# Reading a nanobody interface on a Rickettsia dehydratase

A loop glutamate, hemmed in by aromatic and aliphatic binder residues, marks this site on the putative pterin-4-alpha-carbinolamine dehydratase of Rickettsia canadensis. The binder is a 121-residue nanobody. All structures and outcomes here are computed rather than measured, and real binding may differ.

Target: MTVLSEKKCIPCEGGVPPLEKKEIDKLLAELQNEWQVNELGHLYKKYKFPNFVKALDFANKIAAIAEQEVHHPNLNISWGVCNVEIWTHKINGLTENDFILAAKIESKI

Starting nanobody: EVQLVESGGGLVKPGGSLRLSCAASGFTLSNYRNAWFRQAPGKEREFVSAILAGDYTVYVDSVKGRFTISRDNAKNSLYLQMNSLRAEDTAVYYCAALAYSKRSWKDADYWGQGTLVTVSS

Computed backbone of the complex, before any changes:
Amino acid sequence: MTVLSEKKCIPCEGGVPPLEKKEIDKLLAELQNEWQVNELGHLYKKYKFPNFVKALDFANKIAAIAEQEVHHPNLNISWGVCNVEIWTHKINGLTENDFILAAKIESKI
Amino acid sequence: EVQLVESGGGLVKPGGSLRLSCAASGFTLSNYRNAWFRQAPGKEREFVSAILAGDYTVYVDSVKGRFTISRDNAKNSLYLQMNSLRAEDTAVYYCAALAYSKRSWKDADYWGQGTLVTVSS
């Protein structure tokens, strides 16, 4: 079985349905560690840091991963916090790419 | 006219059950995120449960295992099955619909008027 962080995001070229509960639950279990689906249906994790600069440094690491995968999260940065929110806009839901991005973020921290 | 109308609230003893309904008219529920919120007296409105893309359901921790959200697309209606009710579940329950283009439930497109659930001995 291929580990999520070793997979490559594949462009979502229309017609791909959003993942359903069974698939999402399986991928969440594989991803581990406090990633959750929020009230909007987006993959979400809050990362905490000692200060603003450390949170921003983390956000820049995420940016590098997102550019390489050509799949981008929403980031909310405040003092000591980086909130990471991932979903696939074209389908208004979740795809495997969202979980691949989350797993790559986890592998690089 | 666009409306969300809740029904099914009432007085119930602790440990009892209620089924809330929310009928939508003037728009199609399944084109939106659908959720139940609740507001106890003197408190802020809080999220209870939602049906999201792929029919994925989410619940606030305090109701997991006790409440079940569902939707009947043919009837354009949202439901909340509430089991094992507790006094702290006492609140006015609201259904809401939020366009997928929006980023916060504070910007919800439609809200119902609410239905009162009282859990009391």
């Amino acid at each position: 079985m291929t580990v999520l962080s070793e997979k490559k995001c594949i462009p979502c070229e229309g017609g791909v349905p959003p993942l359903e509960k069974k698939e999402i639950d399986k991928l969440l279990a594989e991803l581990q560690n406090e990633w959750q689906v929020n009230e909007l249906g987006h993959l979400y994790k809050k990362y905490k840091f000692p200060n603003f600069v450390k949170a921003l440094d983390f956000a820049n690491k995420i940016a590098a991963i997102a550019e390489q995968e050509v799949h981008h999260p929403n980031l909310n940065i405040s003092w000591g916090v980086c909130n990471v929110e991932i979903w696939t806009h074209k389908i208004n839901g979740l795809t495997e790419n969202d979980f691949i991005l989350a797993a790559k973020i986890e592998s690089k921290i | 006219e666009v409306q969300l109308v809740e029904s099914g609230g009432g007085l119930v003893k602790p440990g009892g059950s209620l089924r809330l309904s929310c009928a939508a008219s003037g728009f199609t529920l399944s084109n939106y995120r659908n959720a139940w919120f609740r507001q106890a007296p003197g408190k802020e409105r809080e999220f209870v449960s939602a049906i999201l893309a792929g029919d994925y359901t989410v619940y606030v921790d305090s109701v997991k295992g006790r409440f079940t959200i569902s939707r009947d697309n043919a009837k354009n209606s949202l439901y909340l099955q509430m089991n094992s009710l507790r006094a702290e579940d006492t609140a006015v329950y609201y259904c809401a619909a939020l366009a997928y283009s929006k980023r916060s439930w504070k910007d919800a497109d439609y809200w119902g008027q609410g239905t009162l659930v009282t859990v009391s001995s």

Numbering runs sequentially along each chain, without an antibody scheme. The glutamate, target Glu39, meets binder Phe47 in the framework, Leu52 in the CDR2 loop and Trp105 in CDR3. Each trial mutates the incumbent, the best binder so far, which changes only where stated.

## Trial 1

What is the verdict on Gly54Tyr?

Result: Predicted to be neutral. In CDR2, glycine only grazes target residues Pro18 to Lys21. Tyrosine rests against target Pro18 and Ile91 and hydrogen-bonds to the Ile91 backbone. Losses elsewhere, including the hydrogen bond from binder Tyr56 to target Asp25, may cancel the gain.

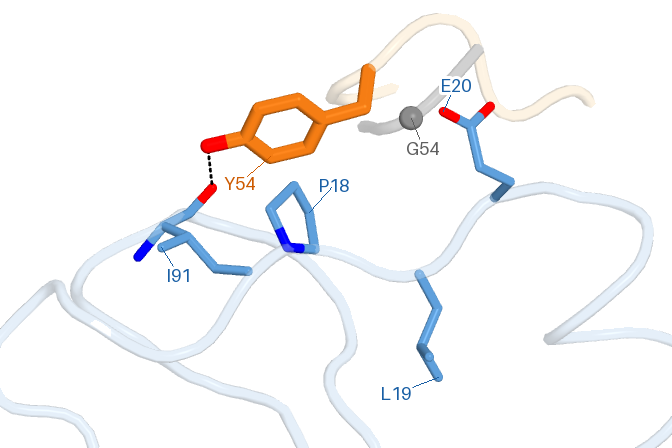
Gly54Tyr, with the old residue gray, the new one orange, and target Pro18, Leu19, Glu20 and Ile91 blue. Only one of the repeated predictions is pictured each time, with dashes for its possible hydrogen bonds; the text counts only contacts that most of the models share.

## Trial 2

Imagine the incumbent with Asn31Asp/Asp107Asn. How would its affinity compare?

Result: Predicted affinity is comparable. Neither position 31 in CDR1 nor 107 in CDR3 touches the target consistently, before or after, which probably explains why relocating a negative charge matters so little.

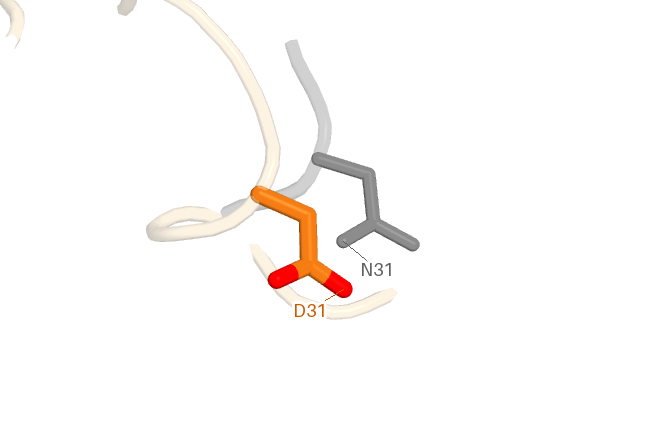
Asn31Asp, with no target residue near enough to draw.

## Trial 3

Does binding rise after Arg33Asn?

Result: No, predicted binding falls steeply. Arg33 in CDR1 lies against target Leu40 and hydrogen-bonds to its backbone and to target His42. With asparagine, the binder cannot be placed reliably. The shorter side chain probably cannot reach these partners.

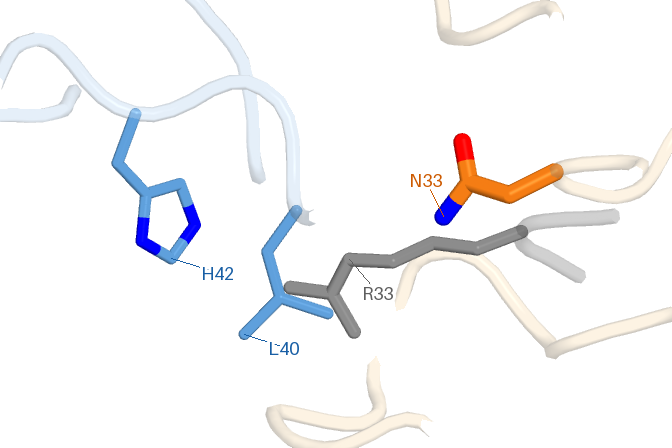
Arg33Asn with target Leu40 and His42.

## Trial 4

Does Gly54Trp improve recognition of the target?

Result: No, modelled recognition worsens greatly. Glycine's glancing contact near target Pro18 gives way to an uncertain binding arrangement. Since tyrosine is tolerated here, the trouble may be tryptophan's wider, fused rings.

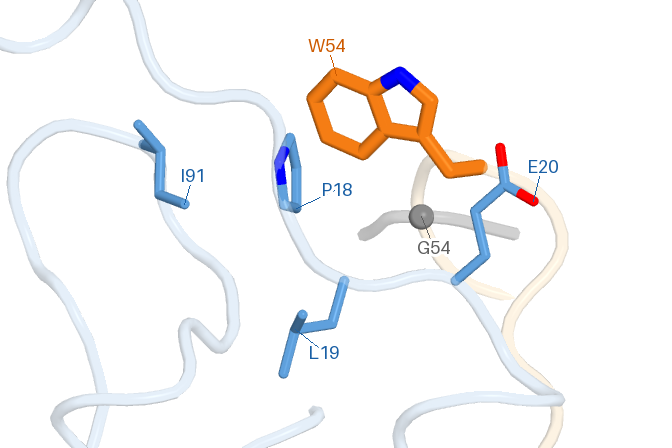
Gly54Trp with target Pro18, Leu19, Glu20 and Ile91.

## Trial 5

Does Arg33Asp/Gly54Leu strengthen the binder's hold?

Result: No, the predicted hold is far weaker. No trustworthy complex emerges. A short acid replaces the arginine that engages target Leu40 and His42, which could suffice to explain the drop. The effect of leucine in CDR2 cannot be separated.

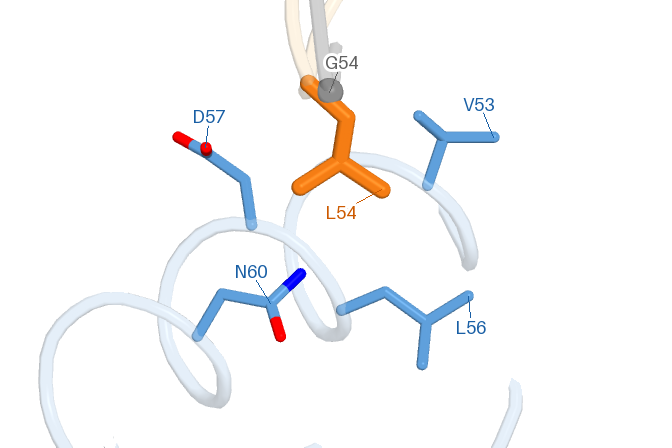
Gly54Leu, with the old binder overlaid on the new pose near target Val53, Leu56, Asp57 and Asn60.

## Trial 6

True or false: Arg33Met/Tyr100Asn changes binding very little?

Result: False; computed binding deteriorates sharply. The binder's position becomes uncertain. Methionine is long but cannot donate arginine's hydrogen bonds, while asparagine removes the CDR3 ring that rests on target Asn92. Either loss may contribute.

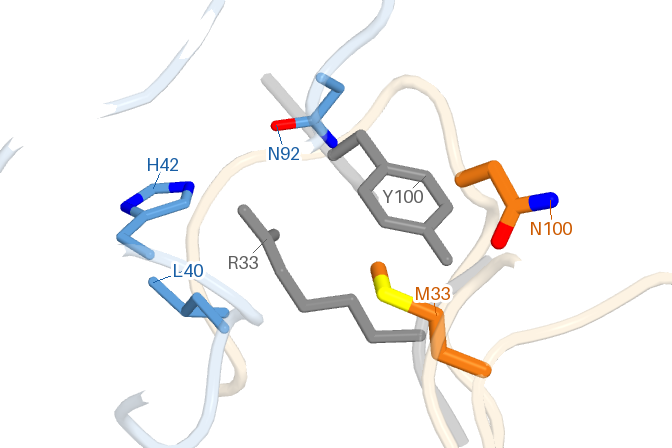
Arg33Met/Tyr100Asn with target Leu40, His42 and Asn92.

## Trial 7

What is the verdict on Ala53Arg?

Result: Neutral in the prediction. Arginine keeps this CDR2 position's contact with target Pro18 and adds hydrogen bonds to the backbone of target Ile91 and Asn92. The cost of ordering a flexible, charged side chain and stripping away its water may offset those bonds.

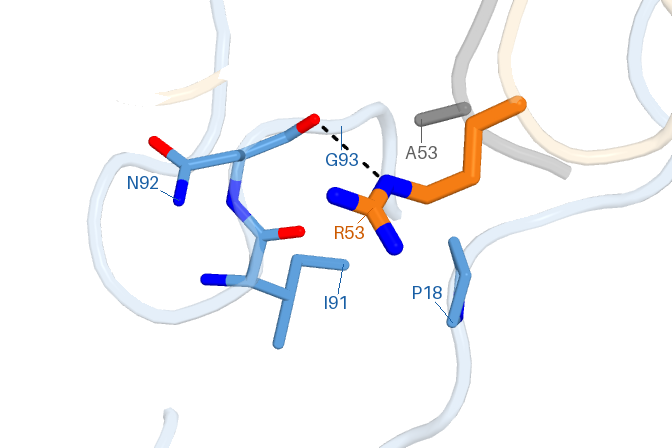
Ala53Arg with target Pro18, Ile91, Asn92 and Gly93.

## Trial 8

Suppose the binder differs from the incumbent only by Arg33Ala. How would its affinity compare?

Result: Expected affinity is much lower. A methyl group cannot reproduce arginine's bonds to target Leu40 and His42, and no dependable placement is found. Because alanine adds neither bulk nor charge, the loss of arginine itself is the likely cause.

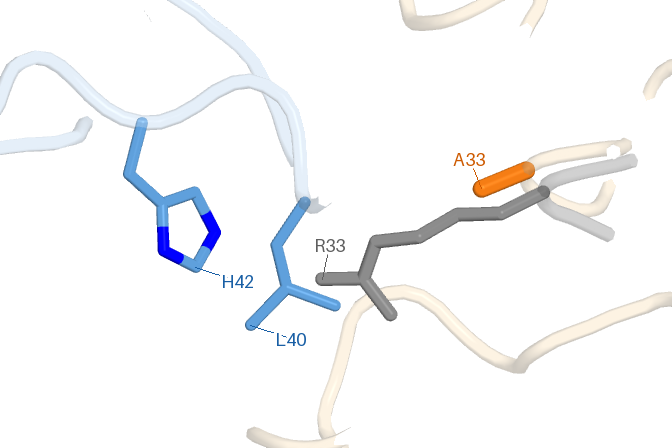
Arg33Ala with target Leu40 and His42.

## Trial 9

Does binding rise after Tyr56Gln/Arg103Ile?

Result: No, it is predicted to fall a long way. Tyr56 in CDR2 nestles against target Lys21, Ile24 and Val37 and hydrogen-bonds to Asp25. Arg103 in CDR3 forms a salt bridge with target Glu85 and leans on Trp87. With both replaced, the complex is poorly defined, and the blame cannot be divided.

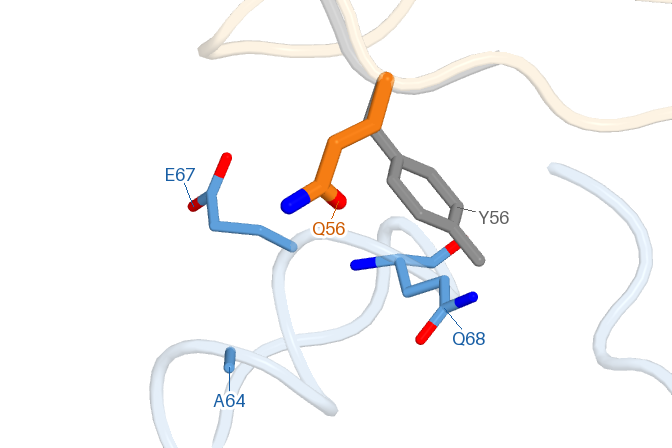
Tyr56Gln, with the old binder overlaid on the new pose near target Ala64, Glu67 and Gln68.

## Trial 10

Does Ala53Gln/Arg103Leu improve recognition of the target?

Result: Yes, predicted recognition improves, and this becomes the incumbent. Gln53 touches target Pro18 as alanine does. Leu103 gives up the salt bridge to target Glu85 but stays against Trp87, whose broad ring plausibly suits a nonpolar partner. Binder Trp105 also gains packing against target Glu39. This trial alone cannot apportion the credit.

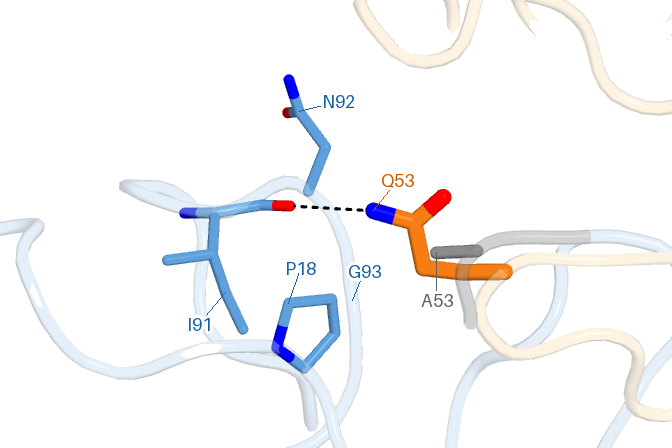
Ala53Gln with target Pro18, Ile91, Asn92 and Gly93.

## Trial 11

Does Gln53Ala strengthen the binder's hold?

Result: Yes, slightly, in the prediction, and the reversion is kept. Alanine still meets target Pro18, so glutamine's extra length seems unnecessary. The new incumbent differs from the start only by Arg103Leu, which isolates leucine as the source of the previous gain.

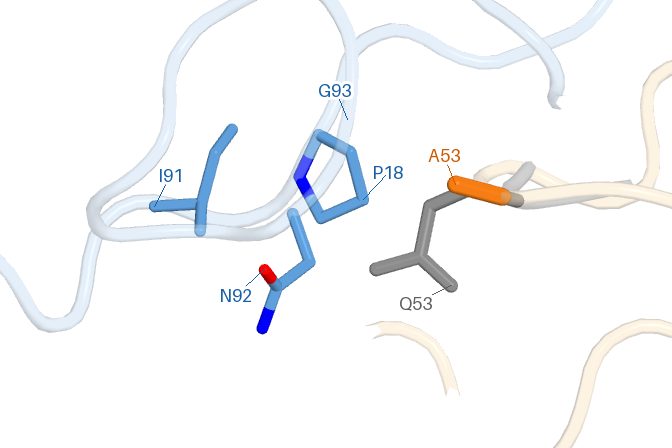
Gln53Ala with target Pro18, Ile91, Asn92 and Gly93.

## Trial 12

True or false: Val58Gln changes binding very little?

Result: False; modelled binding deteriorates. Val58 in CDR2 makes a nonpolar contact with Val37 on a target strand. Glutamine instead hydrogen-bonds to target Gln36 and the Trp35 backbone, and the binder sits differently. These polar bonds apparently do not repay the loss of the original fit.

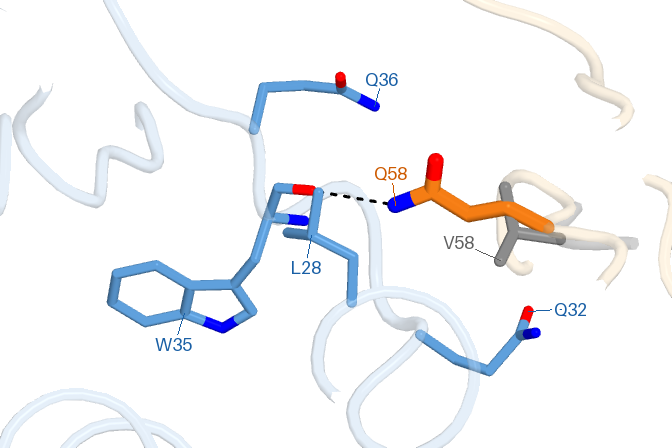
Val58Gln, with the old binder overlaid on the new pose near target Leu28, Gln32, Trp35 and Gln36.

## Trial 13

What is the verdict on Leu52Phe/Gly54Asn?

Result: Predicted to be beneficial, and both mutations join the incumbent. Phe52 covers target Glu39, Leu40 and Gly41 as leucine does, though its flat ring may fit this stretch more closely. Gly54, which by now makes a backbone-to-backbone hydrogen bond with target Lys21, yields to an asparagine bonded to the target Leu19 backbone. Binder Ala53 loses touch with target Pro18. Either mutation, or both, could supply the gain.

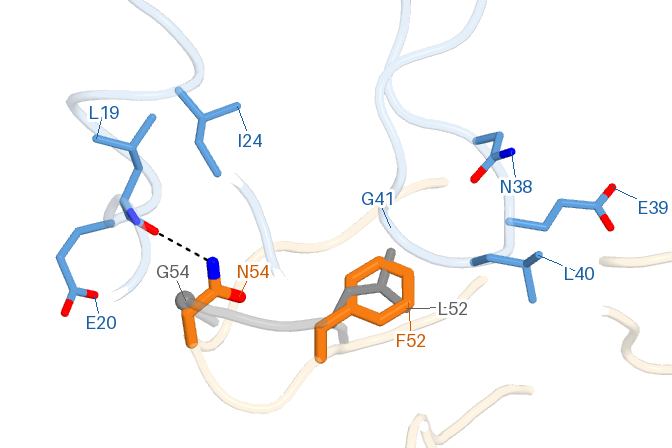
Leu52Phe/Gly54Asn with target residues including Leu19, Glu39, Leu40 and Gly41.

## Trial 14

Picture the incumbent with Asn54Gly/Val58Leu. How would its affinity compare?

Result: Predicted affinity is lower. Position 54 trades its bond to target Leu19 for the earlier one to Lys21. Leu58 spreads beyond target Val37 onto Asn38 and Glu39, while binder Tyr56 loses its hydrogen bond to target Asp25. The larger leucine may nudge CDR2 out of place, but removing asparagine could equally be responsible.

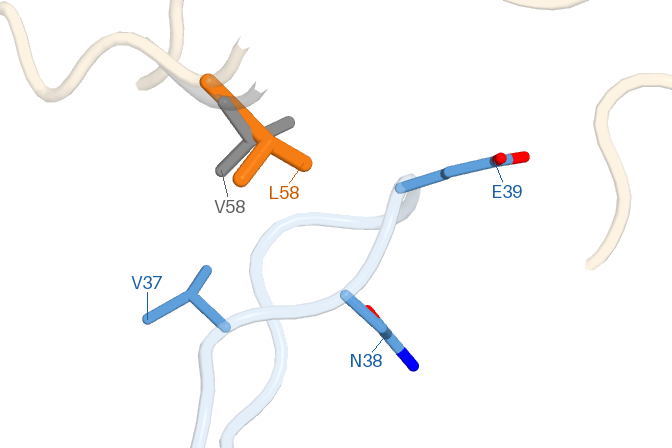
Val58Leu with target Val37, Asn38 and Glu39.

## Trial 15

Does binding rise after Tyr56Asn/Tyr100Thr?

Result: No, computed binding drops severely. Small polar side chains replace the rings facing the target's Lys21 to Asp25 helix and its Asn92 loop, and no convincing arrangement remains. Lost packing is a likely cause, though neither position is tested alone here.

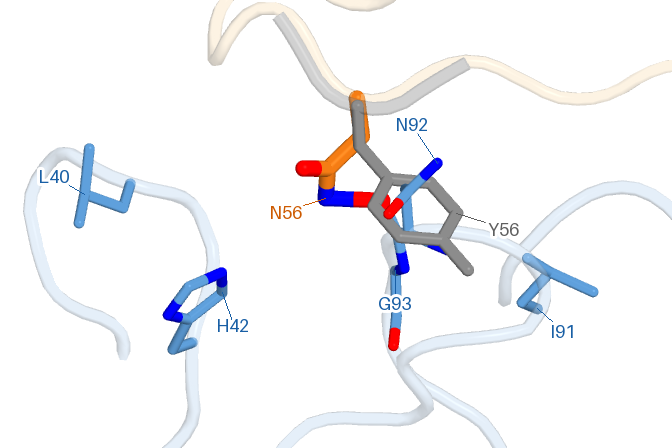
Tyr56Asn, with the old binder overlaid on the new pose near target Leu40, His42, Ile91 and Asn92.

## Trial 16

Does Tyr56Phe improve recognition of the target?

Result: No, predicted recognition is far worse. The ring still lies against target Lys21, Ile24 and Val37, but the hydroxyl that bonds to Asp25 is gone. This suggests that the hydroxyl matters, although trial 1 loses the same bond without a net penalty, perhaps because new contacts compensate there.

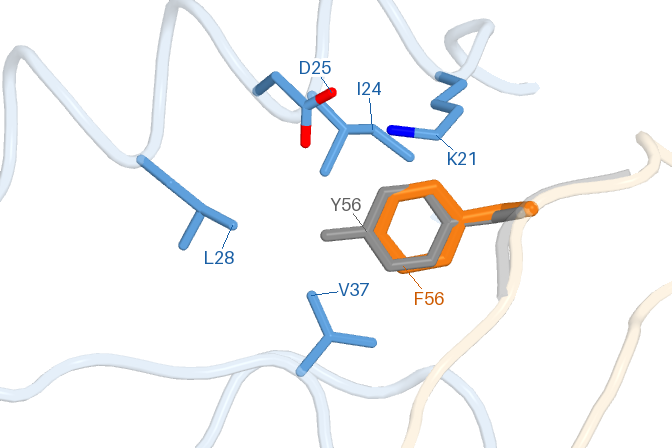
Tyr56Phe with target Lys21, Ile24, Asp25, Leu28 and Val37.

## Trial 17

Does Arg33Leu/Phe52His strengthen the binder's hold?

Result: No, the expected hold is much weaker. The binder has no reliable placement. Leucine cannot hydrogen-bond to target Leu40 or His42, and histidine offers a smaller, more polar ring to target Glu39 through Gly41. Earlier trials suggest that losing arginine would be enough, so histidine's effect stays unknown.

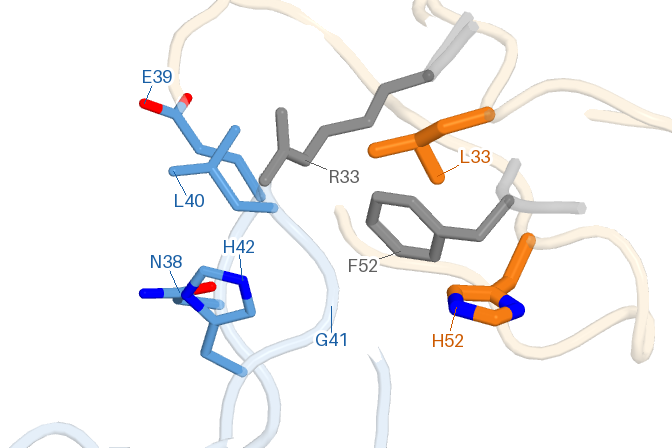
Arg33Leu/Phe52His with target Asn38 through His42.

## Trial 18

True or false: Tyr56Ile changes binding very little?

Result: False; predicted binding deteriorates. Isoleucine retains contact with target Lys21 and Ile24 but loses Val37 and the bond to Asp25. Binder Asn54 gains contacts with target Pro18 and Glu20, which may soften the loss. Still, the contacts do not clearly explain why isoleucine costs less than phenylalanine.

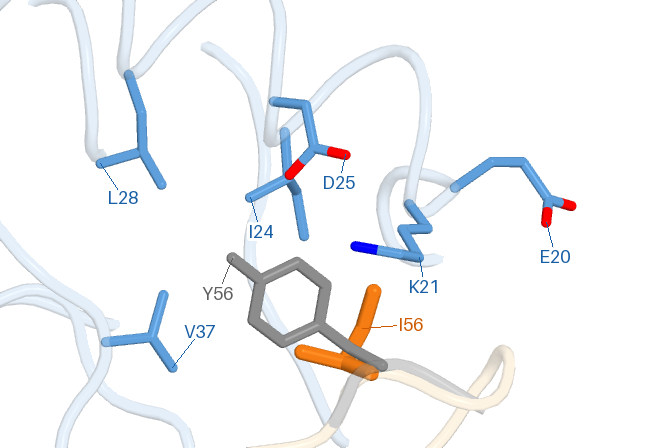
Tyr56Ile with target residues including Lys21, Ile24, Asp25 and Val37.

## Trial 19

What is the verdict on Arg33Asp/Trp105Arg?

Result: Predicted to be highly detrimental. In the incumbent, Trp105 presses against target Glu39 and hydrogen-bonds to its backbone, while binder Arg33 holds the adjacent Leu40. Replacing both leaves the complex uncertain. Any attraction between the new arginine and target Glu39 appears insufficient to compensate.

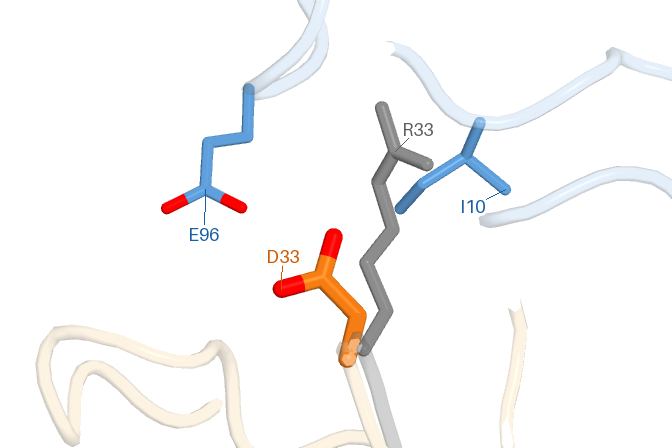
Arg33Asp, with the old binder overlaid on the new pose near target Ile10 and Glu96.

## The final design

The best design comes from trial 13 and carries Leu52Phe/Gly54Asn/Arg103Leu. It is predicted to bind far better than the start, with moderate confidence in the modelled interface.

Final nanobody: EVQLVESGGGLVKPGGSLRLSCAASGFTLSNYRNAWFRQAPGKEREFVSAIFANDYTVYVDSVKGRFTISRDNAKNSLYLQMNSLRAEDTAVYYCAALAYSKLSWKDADYWGQGTLVTVSS

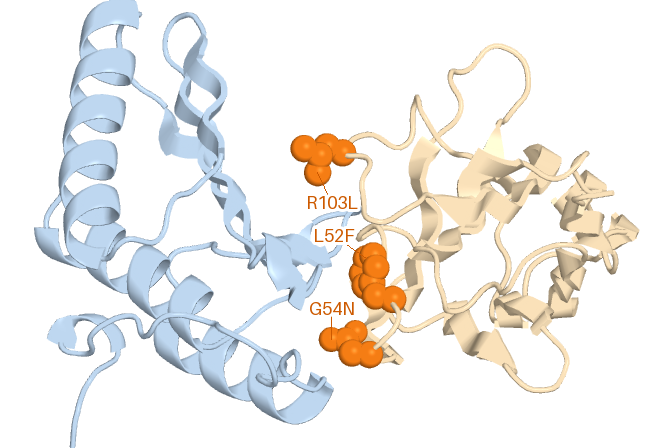
The final complex, with the target pale blue, the binder pale orange and side chains that differ from the start as orange spheres.

## What this target wants

The predictions favor arginine at binder position 33, reaching target Leu40 and His42, and tyrosine at 56, combining packing against the target helix with a hydrogen bond to Asp25. Every tested design that replaces either fares worse.

Around these anchors, they favor leucine over arginine at 103 against target Trp87, even at the price of a salt bridge, and compact, nonpolar valine at 58 against target Val37. Binder Phe52 and Asn54 are favored as a pair, the ring covering target Glu39 through Gly41 and the asparagine bonding to the target Leu19 backbone. Alanine suffices at 53. Binder Phe47 and Trp105 meet target Glu39, and binder Tyr100 meets target Asn92, but none is tested alone.

The predictions argue against tryptophan at 54, glutamine at 58 and removal of the Tyr56 hydroxyl. They also caution against adding hydrogen bonds for their own sake, since several variants gain new ones with no rise in predicted affinity.